Q: How does a binder grip a site where an exposed strand and greasy side chains lie among charged residues? The target is a bacterial BrnT family toxin.

Target sequence: MLFEWDDKKNSSNLKKHQISFKQASQVFLDKDAIYIPDENHSENEERWLVLGKIENFTIIVVVFVDRSNKKEEKLRIISARKADKLEEKEYFQRLGKD

Starting minibinder: MLTIDIYEEDGNLIIYVDNGENDGWIVITPDGDMYAYLTSLSIYRKLKAVLESLGIDAKPSKSLSFREASRRFRRVRRAVRRRRQ

Folding the sequences together gives this model.
Amino acid sequence: MLFEWDDKKNSSNLKKHQISFKQASQVFLDKDAIYIPDENHSENEERWLVLGKIENFTIIVVVFVDRSNKKEEKLRIISARKADKLEEKEYFQRLGKD
Amino acid sequence: MLTIDIYEEDGNLIIYVDNGENDGWIVITPDGDMYAYLTSLSIYRKLKAVLESLGIDAKPSKSLSFREASRRFRRVRRAVRRRRQ
């Protein structure tokens, strides 16, 4: 799986949220991650949200677009932030109910 | 084994998918909007291919909070599991 992003967006995201997009990409390794559609959309792109865990038990929300084609799986990372308290509770509540 | 439950509720097409490792819920409204709560994108990609083959062109166009989507998902999952028992 390949990842891509705008380098300026990555730098600003790291400054604002203390999360680089390279760190955020770890969320796609979380088998317990949760995916929902994003309300913010482009007419030409389907945006998704993923709620999941990265290293050091940090729960994050990543906005991404699936840019995969027949030759490769590729995801474009748009933004990443720490989950809020309700989102964090939702992530762990799902695990407890499985 | 992949199981798929499809039914209509209040004019919405509701699809629940479970492959033993991951599950998900997709709702398609009469207006063509889609809500979803998924534990894997691979389930979504399979379902989108099936919907496309059926001539249904739905795309993510509205989002719920994770909490609201999860609440609706749990209700759907419970109802489906009761019917299977």
């Amino acid at each position: 799986m390949l990842f891509e992003w705008d380098d300026k967006k990555n730098s600003s995201n790291l400054k604002k949220h203390q999360i680089s997009f390279k760190q955020a990409s770890q969320v796609f390794l979380d088998k317990d991650a949760i995916y929902i559609p994003d309300e913010n959309h482009s007419e030409n792109e389907e945006r998704w949200l993923v709620l999941g865990k990265i290293e050091n038990f940090t729960i994050i929300v990543v906005v991404f677009v699936d840019r995969s084609n027949k030759k490769e799986e590729k995801l474009r990372i748009i933004s990443a932030r720490k989950a809020d308290k309700l989102e964090e509770k939702e992530y762990f509540q799902r695990l407890g109910k499985d | 084994m992949l199981t798929i439950d499809i039914y209509e509720e209040d004019g919405n097409l509701i699809i629940y998918v479970d492959n033993g490792e991951n599950d998900g819920w997709i709702v398609i409204t009469p207006d063509g909007d889609m809500y979803a709560y998924l534990t894997s994108l691979s389930i979504y990609r399979k379902l989108k291919a099936v919907l496309e083959s059926l001539g249904i062109d739905a795309k993510p166009s509205k989002s719920l909070s994770f909490r609201e989507a999860s609440r609706r998902f749990r209700r759907v999952r419970r109802a489906v599991r009761r019917r299977r028992q």

A: It has to replace water with backbone hydrogen bonds, fitted nonpolar surfaces and compatible charges. All structures and binding outcomes here are computed rather than measured. Residues are the binder's unless marked as the target's, and each design is compared with the incumbent, the best so far.

Q: What does p.Pro60Phe + p.Ala69Ile do?

A: Predicted affinity falls. Phe60 keeps the loop proline's contacts with target Pro37 and Glu46 and adds target Trp48, while helical Ile69 presses more closely on target Ile36. Added contact doesn't explain the loss; perhaps proline's rigidity matters.

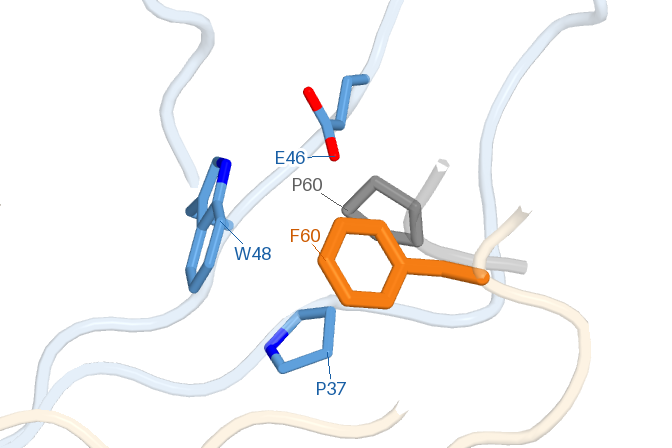
The p.Pro60Phe swap near target Pro37, Glu46 and Trp48, with the old side chain gray, the new one orange and target residues blue. The close-ups each come from a single predicted structure, whose polar contacts are dashed; only those that persist from model to model count as bonds in the text.

Q: And p.Leu38Ile + p.Arg74Thr?

A: Computed binding is about unchanged. In the fourth strand, Ile38 retains the backbone hydrogen bond to target Tyr35 and contact with target Trp48, though it stops packing against that tyrosine. Thr74 gives up a salt bridge to target Glu90, which may be dispensable.

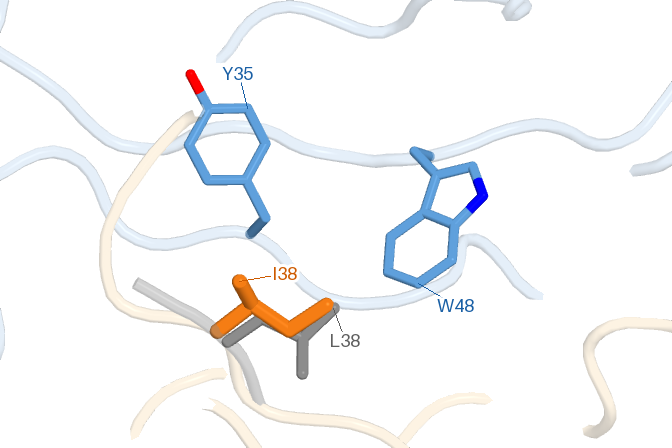
The p.Leu38Ile swap beside target Tyr35 and Trp48.

Q: What about p.Leu64Ile + p.Ser70Thr?

A: It underperforms in silico. Loop residue 64 only grazes target Ile36 either way. In the second helix, Thr70 loses serine's hydrogen bond to target Glu90, which Arg67 now contacts. Threonine's extra methyl may fit poorly.

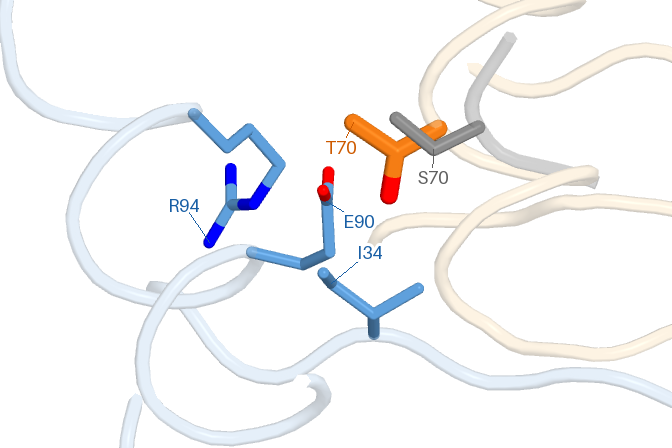
The p.Ser70Thr swap with target Ile34, Glu90 and Arg94.

Q: How does p.Leu41Lys + p.Leu64Arg fare?

A: The modelled interface deteriorates sharply, and the binder cannot be placed reliably. Leu41, in the first helix, normally rests against target Tyr35 and Phe64. Burying a charge there is plausibly costly, though Arg64 may contribute.

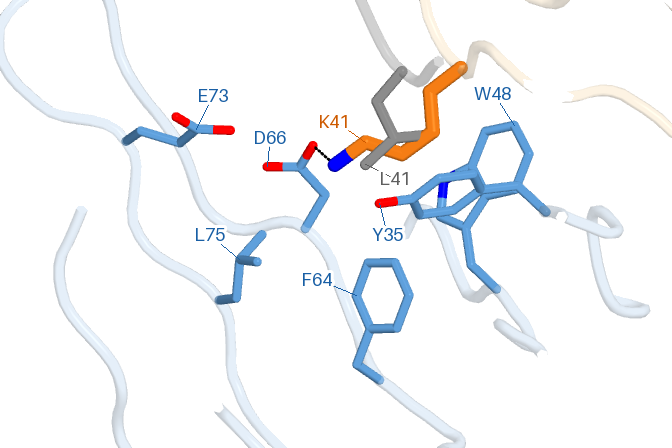
The p.Leu41Lys swap amid target Tyr35, Trp48, Phe64 and Leu75.

Q: Then p.Leu38Ser + p.Phe66Tyr + p.Ser70Glu?

A: Computed binding goes down steeply. Ser38 keeps the backbone bond but loses leucine's packing. In the second helix, Tyr66 loses phenylalanine's contacts with target Leu49 and Val61, suggesting that this greasy pocket disfavors a hydroxyl. Glu70 trades target Glu90 for target Arg94. Their separate effects are unresolved.

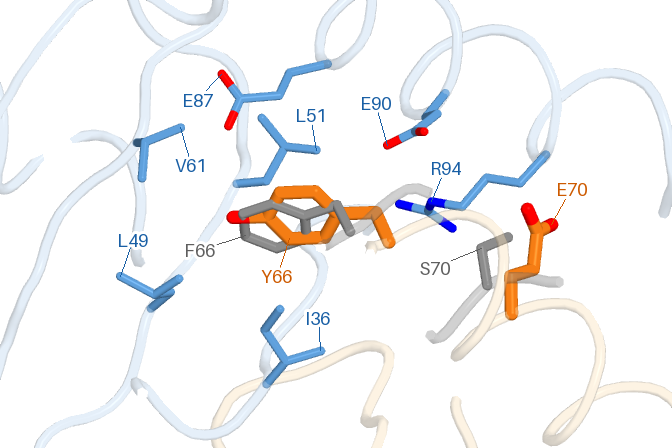
The p.Phe66Tyr + p.Ser70Glu swaps with target Leu49, Val61, Glu90 and Arg94.

Q: What comes of p.Tyr37Trp + p.Leu38Val?

A: This design is predicted to bind worse. On the strand, Trp37 reaches target Ile36 as well as Ile34, and Val38 keeps leucine's partners. However, Ala36 loses target Trp48, so the strand may sit less snugly.

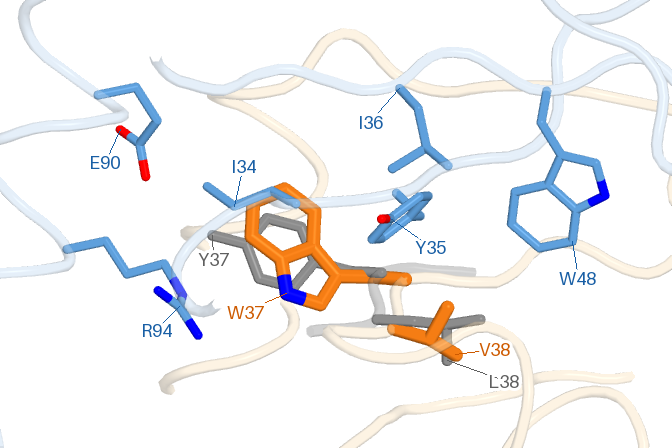
The p.Tyr37Trp + p.Leu38Val swaps against target Ile34, Tyr35, Ile36 and Trp48.

Q: And p.Leu38Ala + p.Lys48Ile?

A: Predicted affinity falls greatly, with no trustworthy bound arrangement. Alanine removes most of the side chain that meets target Tyr35 and Trp48, and isoleucine cannot replace Lys48's salt bridge from the first helix to target Glu46. Either loss could matter.

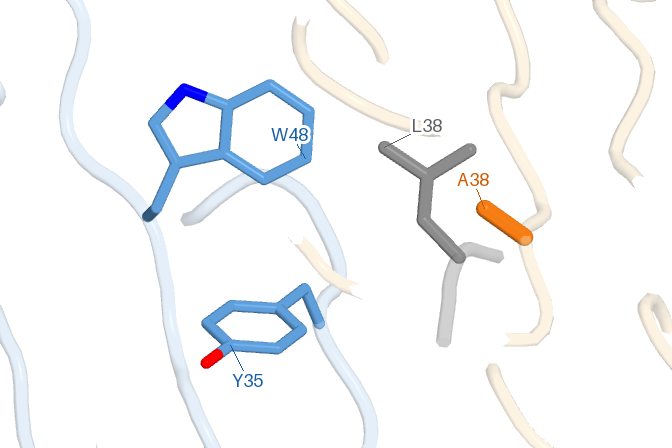
The p.Leu38Ala swap, overlaid on the earlier design's pose, near target Tyr35 and Trp48.

Q: What happens with p.Ile6Val + p.Arg67Glu + p.Ser70Gly?

A: Predicted affinity rises, and this becomes the incumbent. Val6 has no lasting target contact, and residue 67 still only brushes target Leu86 and Glu90. Gly70 surrenders the hydrogen bond to target Glu90, but Tyr37 now leans on that glutamate. Glycine may make room, although no swap is isolated.

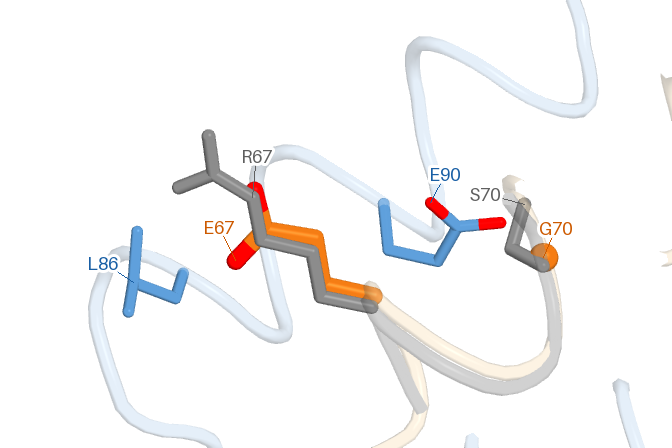
The p.Arg67Glu + p.Ser70Gly swaps near target Leu86 and Glu90.

Q: From there, p.Leu38Asp + p.Arg45Ala + p.Arg77Tyr?

A: It underperforms badly in silico, leaving the binder's placement uncertain. Asp38 puts a charge where leucine covers target Trp48. The other swaps remove salt bridges, from Arg45 to target Asp66 and Glu73 and from Arg77 to target Asp98. Each could contribute.

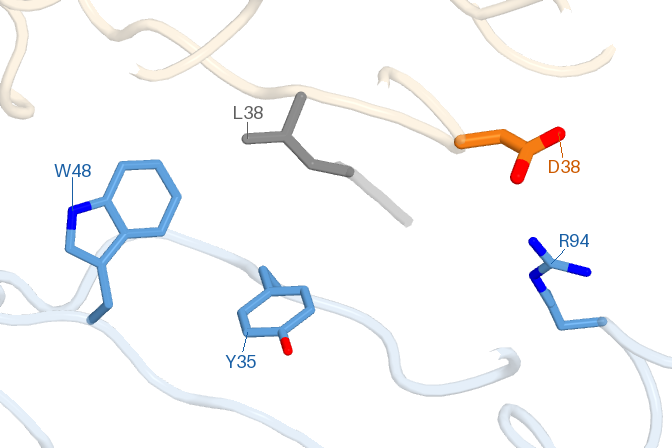
The p.Leu38Asp swap, overlaid on the earlier design's pose, with target Tyr35, Trp48 and Arg94.

Q: What about p.Asp10Lys + p.Ser40Ala?

A: The modelled interface improves, so both loop swaps join the incumbent. Residue 10 still has no steady partner, and residue 40 only skims target Tyr35. The gains lie elsewhere: Asp23 forms a salt bridge with target Arg94, Met34 meets target Pro37, and Leu41 meets target Asp66. The benefit seems indirect and could come from either swap.

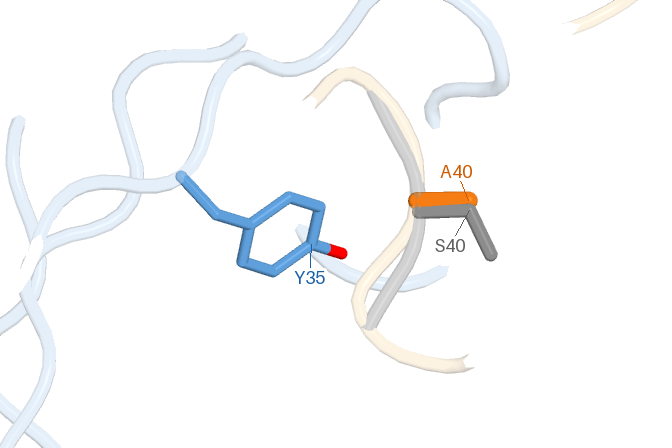
The p.Ser40Ala swap beside target Tyr35.

Q: How does p.Leu38Val + p.Lys46Leu + p.Ser65Thr compare?

A: Computed binding goes down. Val38 keeps its backbone bond but lies against target Tyr35 instead of Trp48. Met34 and Leu41 also lose that tryptophan, and Asp23's salt bridge disappears. Residue 46 stays unengaged and residue 65 marginal, so valine's shorter reach is a plausible cause.

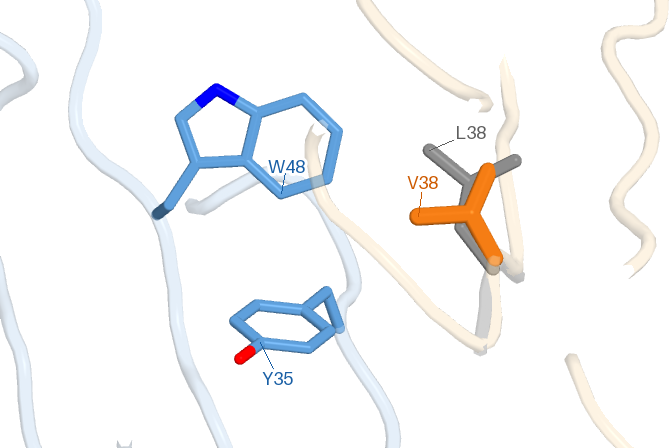
The p.Leu38Val swap with target Tyr35 and Trp48.

Q: And p.Glu9Asp + p.Leu38Val?

A: It is predicted to bind worse. First-strand residue 9 holds no target contact before or after. Val38 again lets go of target Trp48, Met34 loses target Pro37 and Trp48, and Asp23's bridge breaks, suggesting that the surrounding patch loosens.

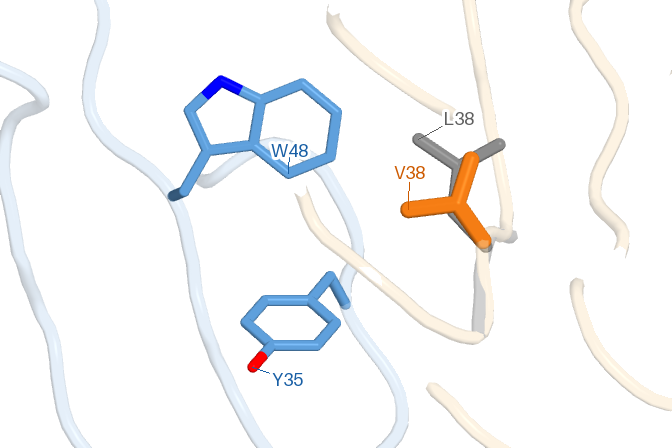
Target Tyr35 and Trp48 around the p.Leu38Val swap.

Q: What does p.Asn22His + p.Met34Val do?

A: The modelled interface deteriorates. His22, in a loop, gains only a glancing touch on target Lys31. In the fourth strand, Val34 loses methionine's hold on target Pro37 and Trp48, probably because a short, branched side chain cannot span the gap.

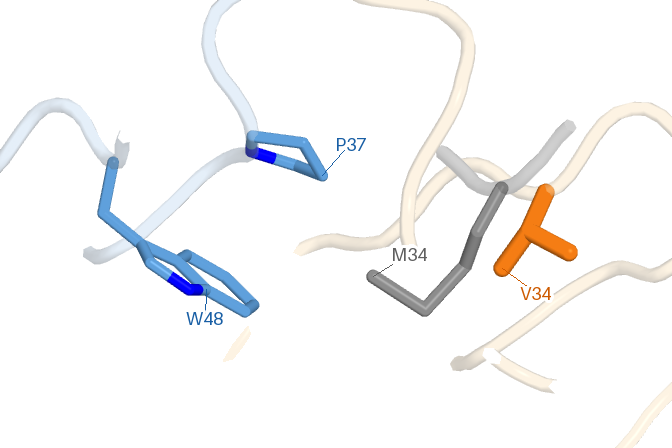
The p.Met34Val swap near target Pro37 and Trp48.

Q: Then p.Thr3Lys + p.Leu38Val?

A: Predicted affinity falls. Residue 3, on the first strand, remains unengaged. Val38 exchanges target Trp48 for target Tyr35, and Met34's packing and Asp23's bridge vanish. The recurrence with different companion swaps points toward valine.

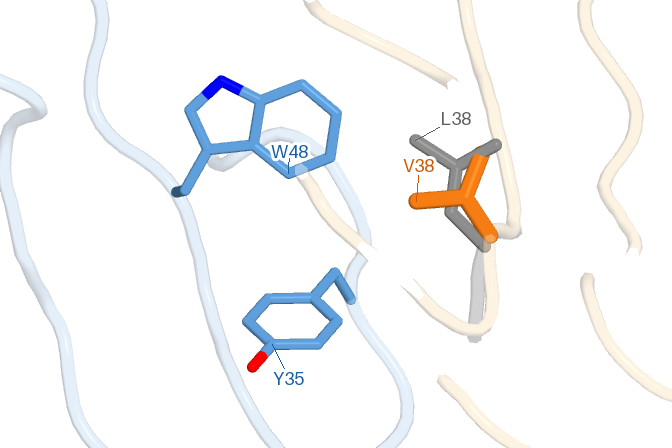
The p.Leu38Val swap facing target Tyr35 and Trp48.

Q: What about p.Leu38Val + p.Arg75Lys?

A: This design underperforms in silico. Helical residue 75 keeps its charge and still lacks a target partner. Val38, Met34 and Leu41 all lose target Trp48, and Asp23's bridge goes, consistent with leucine supporting a cluster around that ring.

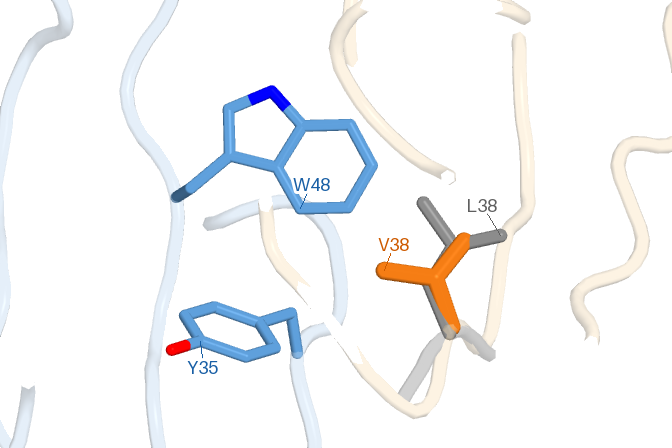
A close-up of p.Leu38Val with target Tyr35 and Trp48.

Q: And p.Leu38Val + p.Val50Ala?

A: Computed binding goes down sharply. The familiar losses at Val38, Met34 and Asp23 recur, but don't explain the larger drop. Residue 50 has no steady target contact in either form; alanine might weaken the first helix's packing within the binder.

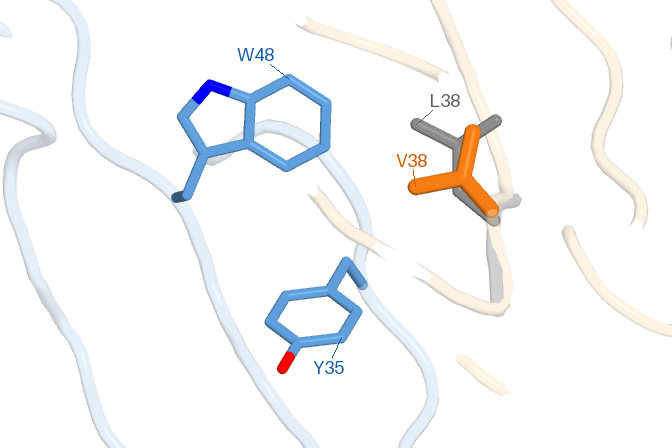
Target Tyr35 and Trp48 beside the p.Leu38Val swap.

Q: How does p.Phe66Asp + p.Glu67Gln fare?

A: It is predicted to bind far worse. Phe66 nestles among target Ile34, Ile36, Leu49, Val50, Leu51, Val61 and Glu87. Asp66 retains packing only with target Ile36 and brings its negative charge near target Glu87. Gln67 stays peripheral, so an emptied pocket and repulsion are the likelier causes.

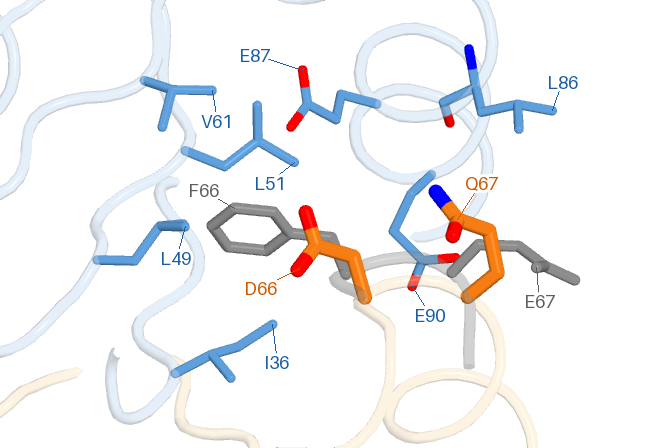
The p.Phe66Asp + p.Glu67Gln swaps with target Ile36, Leu49, Leu51, Val61 and Glu87.

Q: What comes of p.Met34Val + p.Leu38Val?

A: The modelled interface deteriorates. Val34, Val38 and Ala36 all lose target Trp48, Val34 also loses target Pro37, Tyr37 leaves target Glu90, and Asp23's bridge breaks. The backbone bond to target Tyr35 survives, apparently unable to compensate.

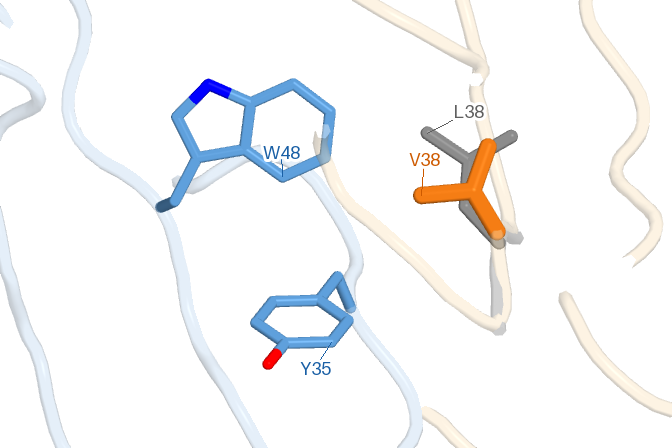
The p.Leu38Val swap alongside target Tyr35 and Trp48.

Q: And p.Thr3Lys + p.Lys48Arg?

A: Predicted affinity falls. Arg48 preserves the salt bridge to target Glu46 and Lys3 stays unengaged, yet Met34's packing and Asp23's bridge disappear. The swapped residues' own contacts don't explain this, and those losses evidently can occur without Val38.

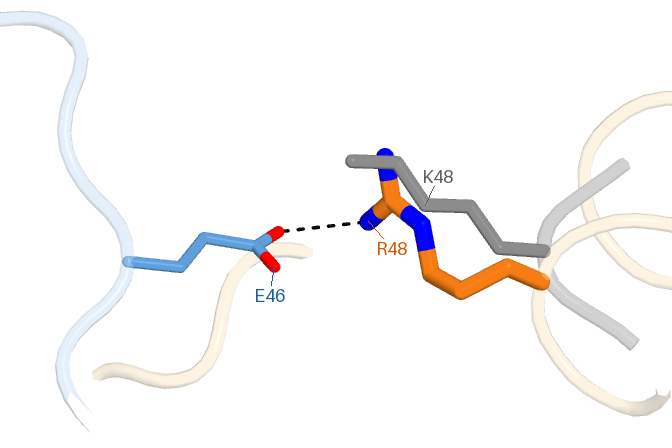
The p.Lys48Arg swap beside target Glu46.

Q: Which design is best overall?

A: The one carrying p.Ile6Val + p.Asp10Lys + p.Ser40Ala + p.Arg67Glu + p.Ser70Gly. It is predicted to bind far better than the start, with a confidently modelled interface, although none of the swapped residues is a main contact.

Final sequence: MLTIDVYEEKGNLIIYVDNGENDGWIVITPDGDMYAYLTALSIYRKLKAVLESLGIDAKPSKSLSFEEAGRRFRRVRRAVRRRRQ

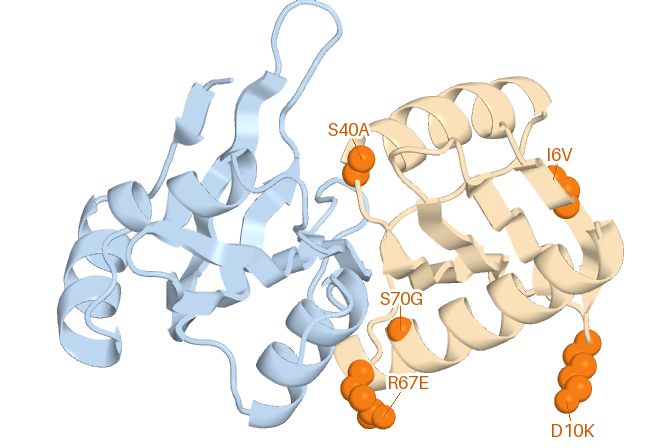
The whole final complex, with the target pale blue, the binder pale orange and side chains that differ from the start as orange spheres.

Q: So what does this target want from a binder?

A: The predictions favor a strand that hydrogen-bonds through residue 38 to the backbone of target Tyr35, flanked by nonpolar anchors. Phe66 fills the aliphatic pocket around target Leu49, Leu51 and Val61. Met34, Ala36, Leu38, Leu41, Tyr44 and Pro60 gather around target Trp48, while Tyr37 covers target Ile34. Reach appears important: methionine suits position 34 and leucine position 38, where isoleucine seems tolerated.

Around that core, the favored model pairs Asp23 with target Arg94, Arg45 with target Asp66 and Glu73, and Lys48 with target Glu46, and has small residues at 40 and 70. Because swaps come in groups, individual preferences remain inferences. The predictions argue against shortening 34 or 38, putting polar or charged groups at 38, 41 or 66, and adding bulk merely to gain contacts.